# Tuning an antibody around an exposed leucine

One leucine stands out at this site on the putative 2'-deoxynucleoside 5'-phosphate N-hydrolase 1 of Methanococcoides burtonii. It sits on a largely helical surface rich in charged side chains, and all three heavy-chain binding loops of our starting antibody fragment gather around it.

The target sequence: MKVFLSGSIRGGRQMLPTYQFICRFLRNKGHEVLSWHVADSEVEGKESLLTETQIYERDMSFLQDSECMIAEVSMPSIGVGYEVCSAIKKGIPVMCVHMPDSNVSAMLLGNTYADISVRLWG

The starting antibody, with its heavy (VH) and light (VL) variable domains: VH: QVQLVQSGAEVKKPGASVKVSCKASGYTFTKYAMHWVRQAPGQGLEWVGWILPEKGDTFYAQKFRGRVTMTRDTSISTAYMELSRLRSDDTAVYYCARIEKTDDAVPADYWGRGTLVTVSS VL: QAVLTQPPSVSGAPGQRVTISCTGSSSYFGPGNPVHWYQQLPGTAPKLLIYGNNKRPSGVPDRFSGSKSGTSASLAITGLQAEDEADYYCQSISARDYVHVFGGGTQLTVL

Co-folded model of the target and the binder:
């Protein structure tokens, strides 16, 4: 299955170990992670030499090609919120996961759109 | 007023190392990334890698990984490229070039004059 | 190994229009992927000519223009002049693997 992994890059990298674990878990189950760069510890430096439009178009192309999304939403991130909303509008199933003590937006916790679910991670 | 002043030509034997310098002036060195690009005699431009001077992050073309090291000294606004285990096909002019990032472009907007490195037995 | 392909040479008479193509995989020519062009006069360092597909830096005459469509980019030079005799390189960046690449170069001869 082609999976879009959504996680914070510019909102902070505190959850990087979790992104890396999720990426390994999905690959071990035989899935393809299109947005693997979210789990790359060097992504901020590498993306600093891409244009903003390149990053946007790459990420939207990955999302378009994905069959489902896993969004790690423990950290506030405009990018993750945008990607979740875009996936819902495209009819792509979304699972949002978060740590027990995280302050997750009501826009995700209260979202009742049929193609989204929000689950406790941990 | 942007200038990139490179070190002088080098003659090396196979198996040696070379370290080329690129001193920047006329801009804030730590705010712009820098390419290293080489050009063998009569040949085209070949990207070697880049460095982000603020933190020293680097990324190298696959061909050079394991032989190239890019560093900088921010106190003297100078970037360095060291290439080890030299071969005769490493003979080239080595350029540094500043990267100007905008929202929709990432060009090399200013170039050094190049440093000729000759590798011969 | 040239990821971006350019014709090895093109020629034109003074006053004519010439174009130089640059082609490659979709990873280098997708939406939002910038293509840059450099002019290298004999014995000199490259100089930025066109950036972001179609933008000219200050000091570059408007007879130089660039475009990108599909898996191809093009540099156009109108009103060809003797001083335009140079090598021309395209450059792009893959957002998927972060690699910067130059085309193989095109030698322009003014007849």
């Amino acid at each position: 299955m082609k999976v879009f992994l959504s996680g914070s890059i510019r909102g902070g990298r505190q959850m990087l170990p979790t992104y890396q674990f999720i990426c390994r878990f999905l690959r071990n189950k035989g899935h393809e992670v299109l947005s693997w760069h979210v789990a790359d510890s060097e992504v901020e430096g590498k993306e600093s030499l891409l244009t903003e439009t390149q990053i946007y178009e790459r990420d939207m192309s990955f999302l378009q090609d994905s069959e489902c999304m896993i969004a790690e939403v423990s950290m506030p991130s405009i990018g993750v919120g945008y990607e979740v909303c875009s996936a819902i509008k495209k009819g792509i199933p979304v699972m949002c996961v978060h740590m027990p003590d995280s302050n997750v937006s009501a826009m995700l916790l209260g979202n009742t759109y049929a193609d989204i679910s929000v689950r406790l991670w941990g | 007023q942007v200038q990139l002043v490179q070190s002088g030509a080098e003659v090396k034997k196979p198996g040696a190392s070379v370290k080329v310098s690129c001193k920047a002036s006329g801009y804030t060195f730590t705010k712009y990334a820098m390419h290293w690009v080489r050009q063998a005699p009569g040949q085209g431009l070949e990207w070697v890698g880049w460095i982000l001077p603020e933190k020293g992050d680097t990324f190298y073309a696959q061909k050079f990984r394991g032989r190239v090291t890019m560093t900088r000294d921010t106190s003297i606004s100078t970037a360095y490229m060291e290439l080890s285990r030299l071969r005769s096909d490493d003979t080239a002019v080595y350029y540094c070039a500043r990267i100007e990032k905008t929202d929709d472009a990432v060009p090399a907007d200013y170039w050094g004059r190049g440093t000729l490195v000759t590798v011969s037995s | 190994q040239a990821v971006l392909t350019q014709p090895p040479s093109v020629s034109g008479a003074p006053g004519q229009r010439v174009t130089i193509s640059c082609t490659g995989s979709s990873s280098y020519f997708g939406p939002g992927n910038p293509v840059h062009w450099y002019q290298q006069l004999p014995g000199t360092a490259p100089k930025l000519l066109i950036y972001g597909n179609n933008k000219r830096p200050s000091g570059v005459p408007d007879r130089f223009s660039g475009s990108k469509s599909g898996t191809s980019a093009s540099l156009a030079i109108t009103g060809l002049q003797a001083e335009d005799e140079a090598d021309y390189y395209c450059q792009s960046i893959s957002a998927r693997d972060y690699v910067h690449v130059f085309g193989g170069g095109t030698q322009l001869t003014v007849l």

Every structure and outcome here comes from computation, not from experiment. Numbering runs sequentially along each chain and follows no antibody convention.

That leucine is the target's L49, surrounded by VH A33, W50, L52, I99 and V106. The VL loops cover the neighbouring stretch of the target, including L50, Q54 and R58. Each mutant is built on, and compared with, the best design so far, called the parent.

## VH D104L and VL H100L

With VH D104L and VL H100L, the antibody is predicted to bind far worse. In the parent, VH D104 in CDR-H3 only grazes the target's T51, and VL H100 in CDR-L3 grazes its L49. The mutant cannot be placed reliably on the target, and such faint contacts do not explain why. The parent stays.

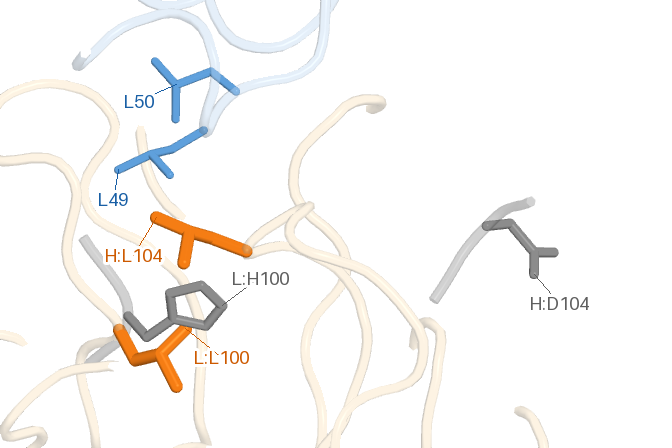
VH D104L and VL H100L near target L49 and L50, with the old binder laid onto the new pose, old side chains gray, new ones orange and target residues blue. Only one of the repeated predictions is pictured each time, with dashes for its possible hydrogen bonds; the discussion ignores those that don't recur across predictions.

## VH W50Q and VH A105H

Pairing VH W50Q with VH A105H is expected to hurt badly, and neither is kept. The CDR-H2 tryptophan lies against target G45, K46 and L49, while the alanine just brushes T51. No dependable complex emerges for the mutant. Losing the broad aromatic face is a plausible cause, although a bulkier residue at VH 105 could also interfere.

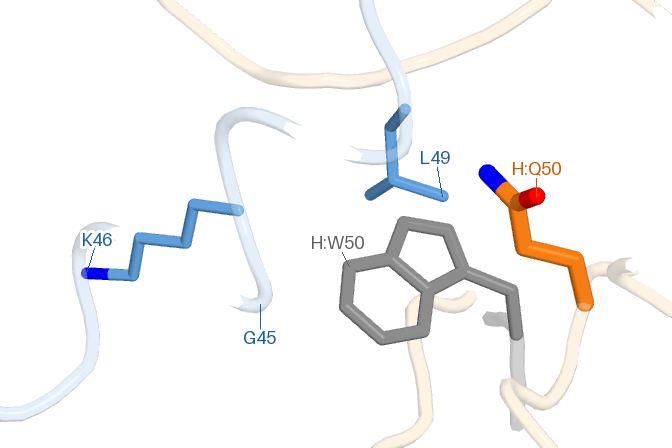
VH W50Q beside target G45, K46 and L49.

## VH L52N and VL A95E

The mutant carrying VH L52N and VL A95E ranks worse and is dropped. VH L52 covers target G45 and L49, whereas the polar asparagine only skims S48. The glutamate keeps the alanine's contacts with target L50 and R58 and adds a hydrogen bond to Q54, though VL N33 loses its own. Reduced nonpolar cover for L49 may be the cost, but the two substitutions are not separated.

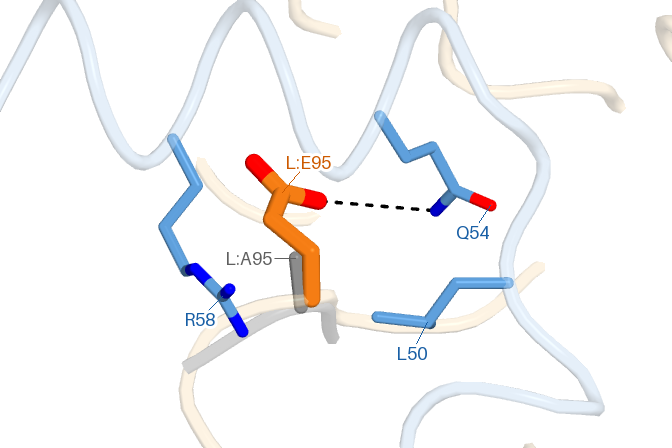
VL A95E with target L50, Q54 and R58.

## VL G32H and VL A95Q

Together, VL G32H and VL A95Q rank about the same as the parent, which stays. In CDR-L1, the histidine trades glycine's backbone hydrogen bond to target T51 for contact with T53 and a hydrogen bond to E57. The glutamine rests against target Q54 and R58, giving up L50 and the backbone bond to R58. Gains and losses appear to cancel.

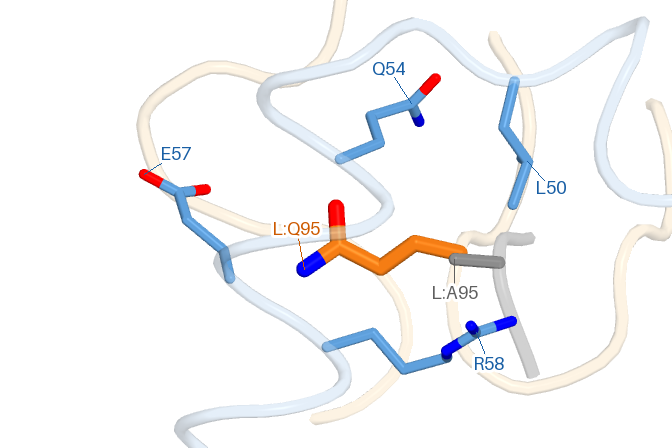
VL A95Q among target L50, Q54, E57 and R58.

## VL D97T

VL D97T is predicted to bind better, and this mutant becomes the parent. Neither aspartate nor threonine makes steady contact with the target, but the next residue, VL Y98, gains a hydrogen bond to target R58. The benefit may be indirect, with removal of a charge letting CDR-L3 settle differently.

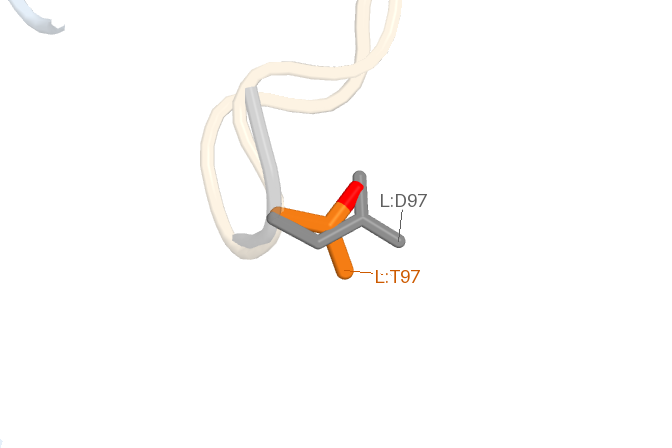
VL D97T, with no target residue close enough to draw.

## VL A95Y, VL Y98N and VL H100W

The combination of VL A95Y, Y98N and H100W is predicted to be harmless but no improvement, so it is set aside. The new tyrosine spreads across target L50, Q54, E57 and R58. Meanwhile, the asparagine loses most of the old tyrosine's contact with target K46 and L50, along with its bond to R58, and the tryptophan finds no lasting partner. One aromatic contact may be compensating for another.

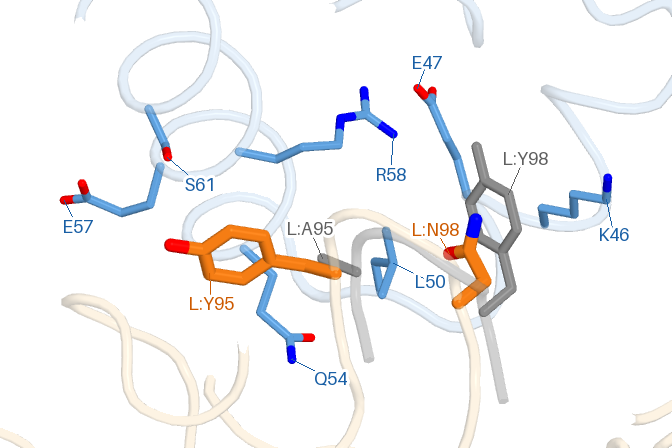
VL A95Y and Y98N with target residues including K46, L50, Q54 and R58.

## VL N33D

VL N33D leaves predicted binding essentially unchanged, and the parent stays. Aspartate resembles asparagine in shape and preserves the hydrogen bond to target Q54, though it fits less snugly there. Nearby, VL G32 and P34 let go of target T51, while VH V106 gains contact with L50.

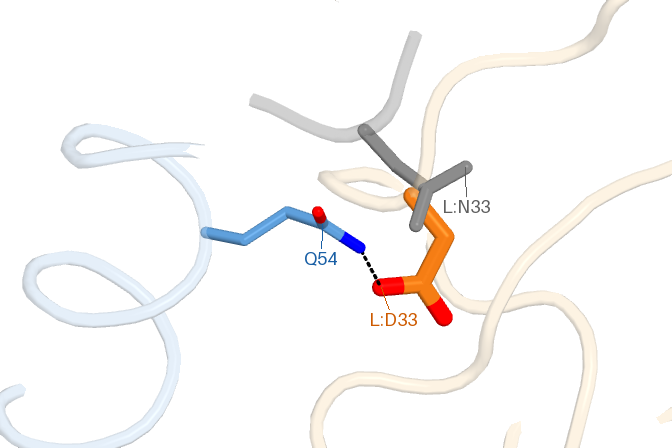
VL N33D beside target Q54.

## VH K31D and VL F29L

VH K31D with VL F29L is expected neither to help nor to hurt, and is not carried forward. Neither position touches the target steadily, before or after. A few contacts shift elsewhere, but even with a charge reversal in CDR-H1, the pair seems tolerated.

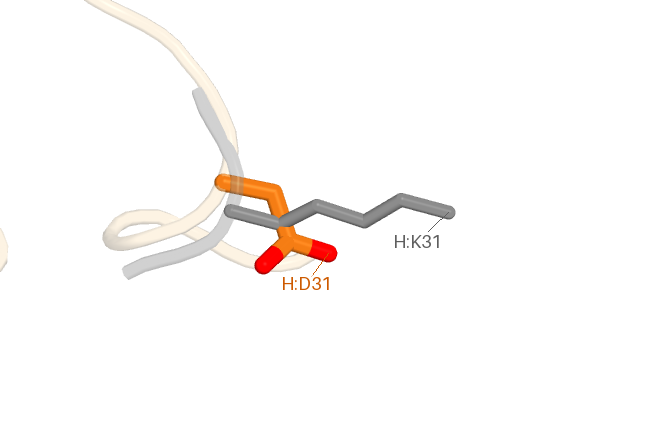
VH K31D, with no target residue near enough to show.

## VH E100L, VL I93T and VL H100N

Combining VH E100L, VL I93T and VL H100N is predicted to be helpful, and all three enter the parent. The threonine keeps isoleucine's hydrogen bond to target Q54, which runs through the backbone, but loses its contact with L50 in this model. VL 100 gives up a faint touch on target L49, and VH 100 has no steady contact either way. Although VH V106 gains contact with target L50, the contacts do not clearly explain the improvement or single out a substitution.

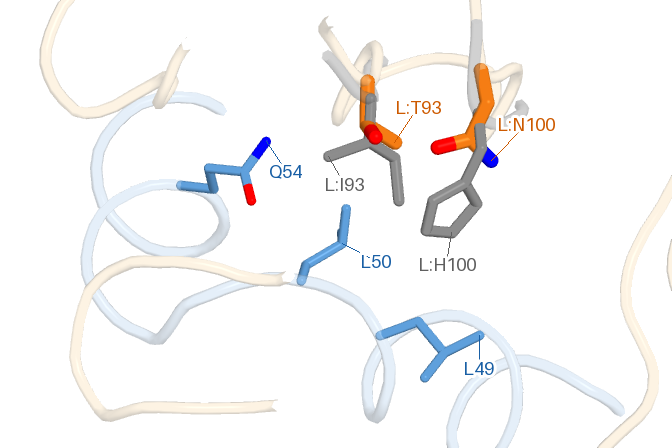
VL I93T and H100N with target L49, L50 and Q54.

## VL G32P

VL G32P ranks level with the parent and is not kept. Glycine only skirts target T51, T53 and Q54, while proline leans on E57. Its neighbour VL P31 loses that same partner, so the contact seems simply to move along the loop.

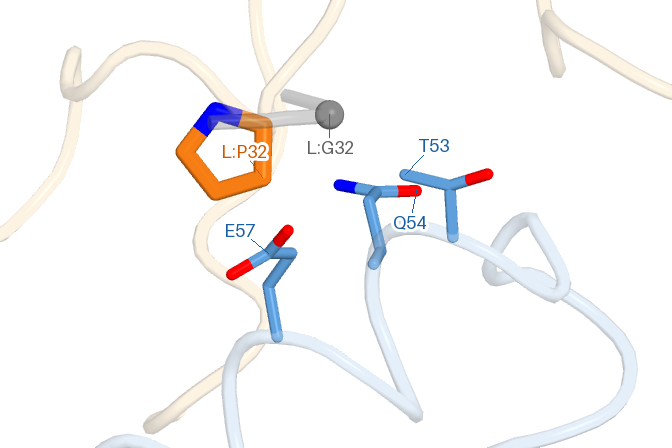
VL G32P near target T53, Q54 and E57.

## VL A95K

On its own, VL A95K is predicted to be neutral, so alanine stays. The longer lysine keeps contact with target Q54 and R58 and reaches E57, but the backbone hydrogen bond to R58 disappears. VL R96 also gains a salt bridge to target D65, while VH V106 loses L50. The exchange looks roughly even.

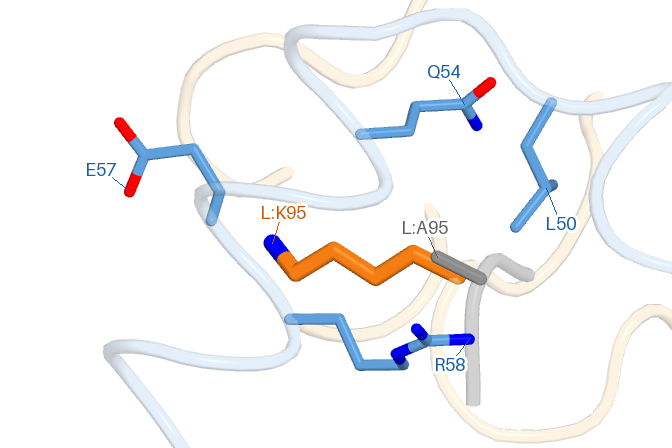
VL A95K with target L50, Q54, E57 and R58.

## VH D104E and VL N33D

The mutant with VH D104E and VL N33D ranks better and takes over as parent. Locally, little changes: the glutamate still only grazes target T51, and VL D33 keeps the bond to Q54. The gains appear in CDR-L3, where VL R96 forms a salt bridge with target D65, and VL Y98 meets H37 and hydrogen-bonds to E47. Since VL N33D alone is neutral in an earlier parent, the benefit may need VH D104E or the combination.

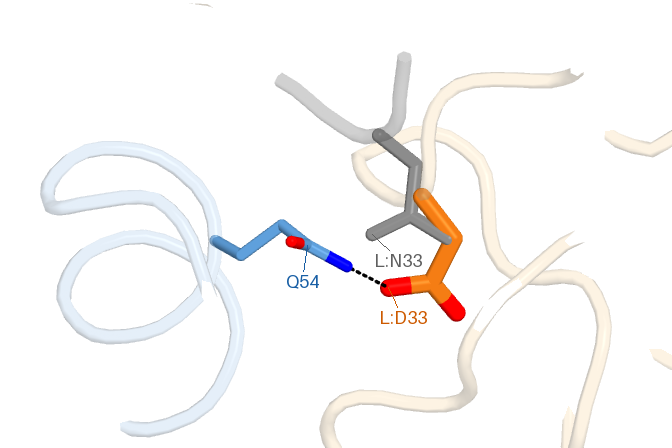
VL N33D next to target Q54.

## VH A33I, VH V106L and VL D33T

Introducing VH A33I, VH V106L and VL D33T is predicted to be very harmful, and the parent stands. Both larger VH side chains reach more of the target, adding S48 and T51 respectively. However, VH L52 and I99 lose their hold on target L49, which suggests that extra bulk disrupts the fit around it. The threonine also touches target Q54 without aspartate's hydrogen bond, another possible cost.

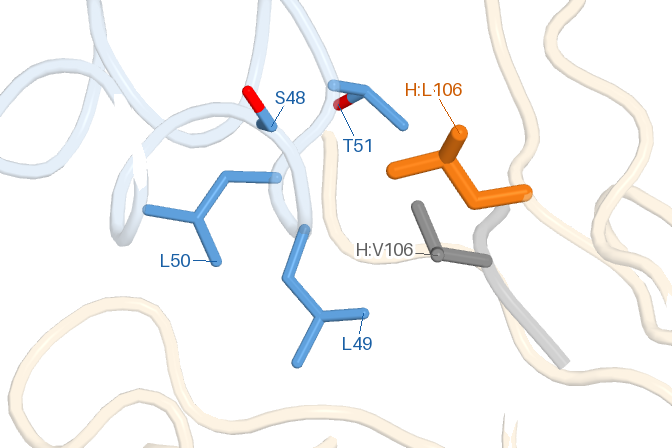
VH V106L against target S48, L49, L50 and T51.

## VL G32I

With VL G32I, the antibody is predicted to bind about as well as the parent, which is retained. Isoleucine lies against target E57 and R58, where glycine hardly reaches Q54 and E57. As with histidine and proline, added contact at this position seems to buy little.

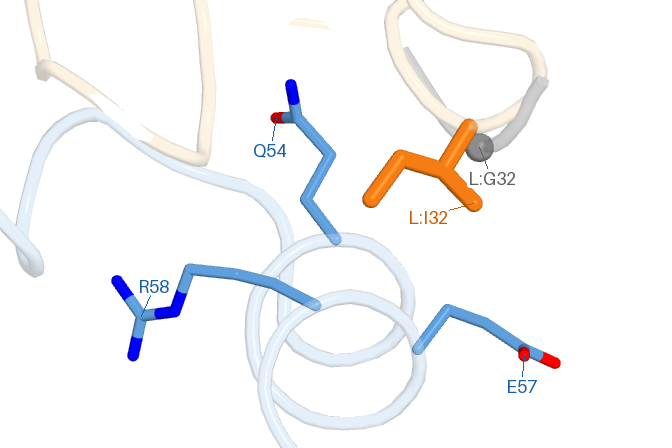
VL G32I with target Q54, E57 and R58.

## VL R96E

The charge reversal VL R96E is predicted to be harmless, though no better, and arginine stays. Glutamate loses the hydrogen bond to target S61 and the salt bridge to D65 but still rests on F62, while VL A95 gains contact with L50. Those polar links may be worth little overall, as is common where water competes for them.

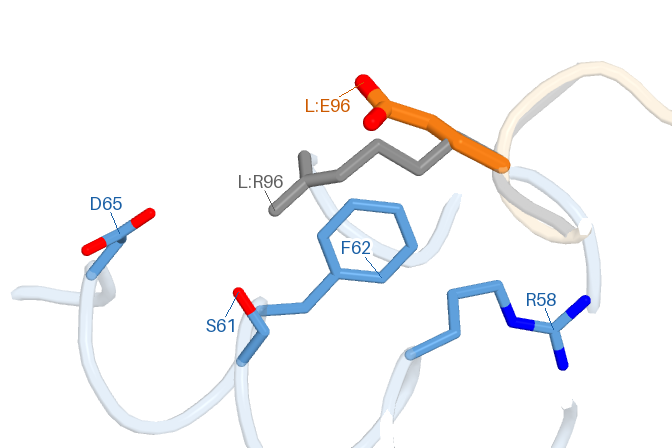
VL R96E near target R58, S61, F62 and D65.

## VH K101Q and VL A95W

VH K101Q plus VL A95W ranks far worse and is discarded. In the parent, the lysine hydrogen-bonds to the backbone of target S48 and L50, at a helix end where free carbonyls can suit a positive charge. The alanine sits against target Q54 and R58. The mutant yields no trustworthy binding geometry. Because VL 95 accepts tyrosine and lysine, losing VH K101 is the likelier cause, but tryptophan could simply be too large.

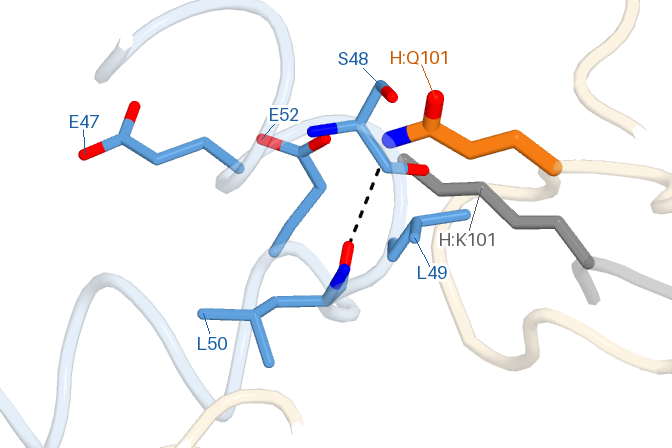
VH K101Q with target E47, S48, L49, L50 and E52.

## The resulting design

The best design overall carries VH E100L and D104E with VL N33D, I93T, D97T and H100N. It is predicted to bind far better than the starting antibody, and its interface is modelled with confidence.

Its sequence: VH: QVQLVQSGAEVKKPGASVKVSCKASGYTFTKYAMHWVRQAPGQGLEWVGWILPEKGDTFYAQKFRGRVTMTRDTSISTAYMELSRLRSDDTAVYYCARILKTDEAVPADYWGRGTLVTVSS VL: QAVLTQPPSVSGAPGQRVTISCTGSSSYFGPGDPVHWYQQLPGTAPKLLIYGNNKRPSGVPDRFSGSKSGTSASLAITGLQAEDEADYYCQSTSARTYVNVFGGGTQLTVL

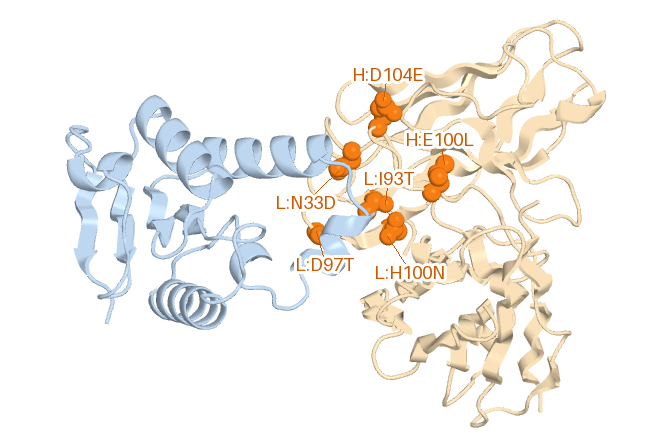
The whole final complex, with the target pale blue, the binder pale orange and side chains that differ from the start as orange spheres.

## What this target wants from a binder

The predictions favor a close-fitting nonpolar cradle for target L49: small VH A33, aromatic W50, and aliphatic L52, I99 and V106. Beside it, they favor a lysine at VH 101 bonding to the target's backbone.

In the preferred model, target Q54 takes hydrogen bonds from the VL 93 backbone and from VL D33, a role asparagine can also fill. VL Y98 spans target W36, H37, K46 and L50 and bonds to E47 and R58. VL 32, 95 and 96 tolerate other side chains without a predicted gain. Around the edges, the predictions favor threonine at VL 97 and, as parts of combinations, VH L100 and E104 with VL T93 and N100.

The changes to avoid, each seen only alongside others, are making the cradle polar or bulkier, replacing VH K101, giving up the VL 33 hydrogen bond, and placing leucines at both VH 104 and VL 100.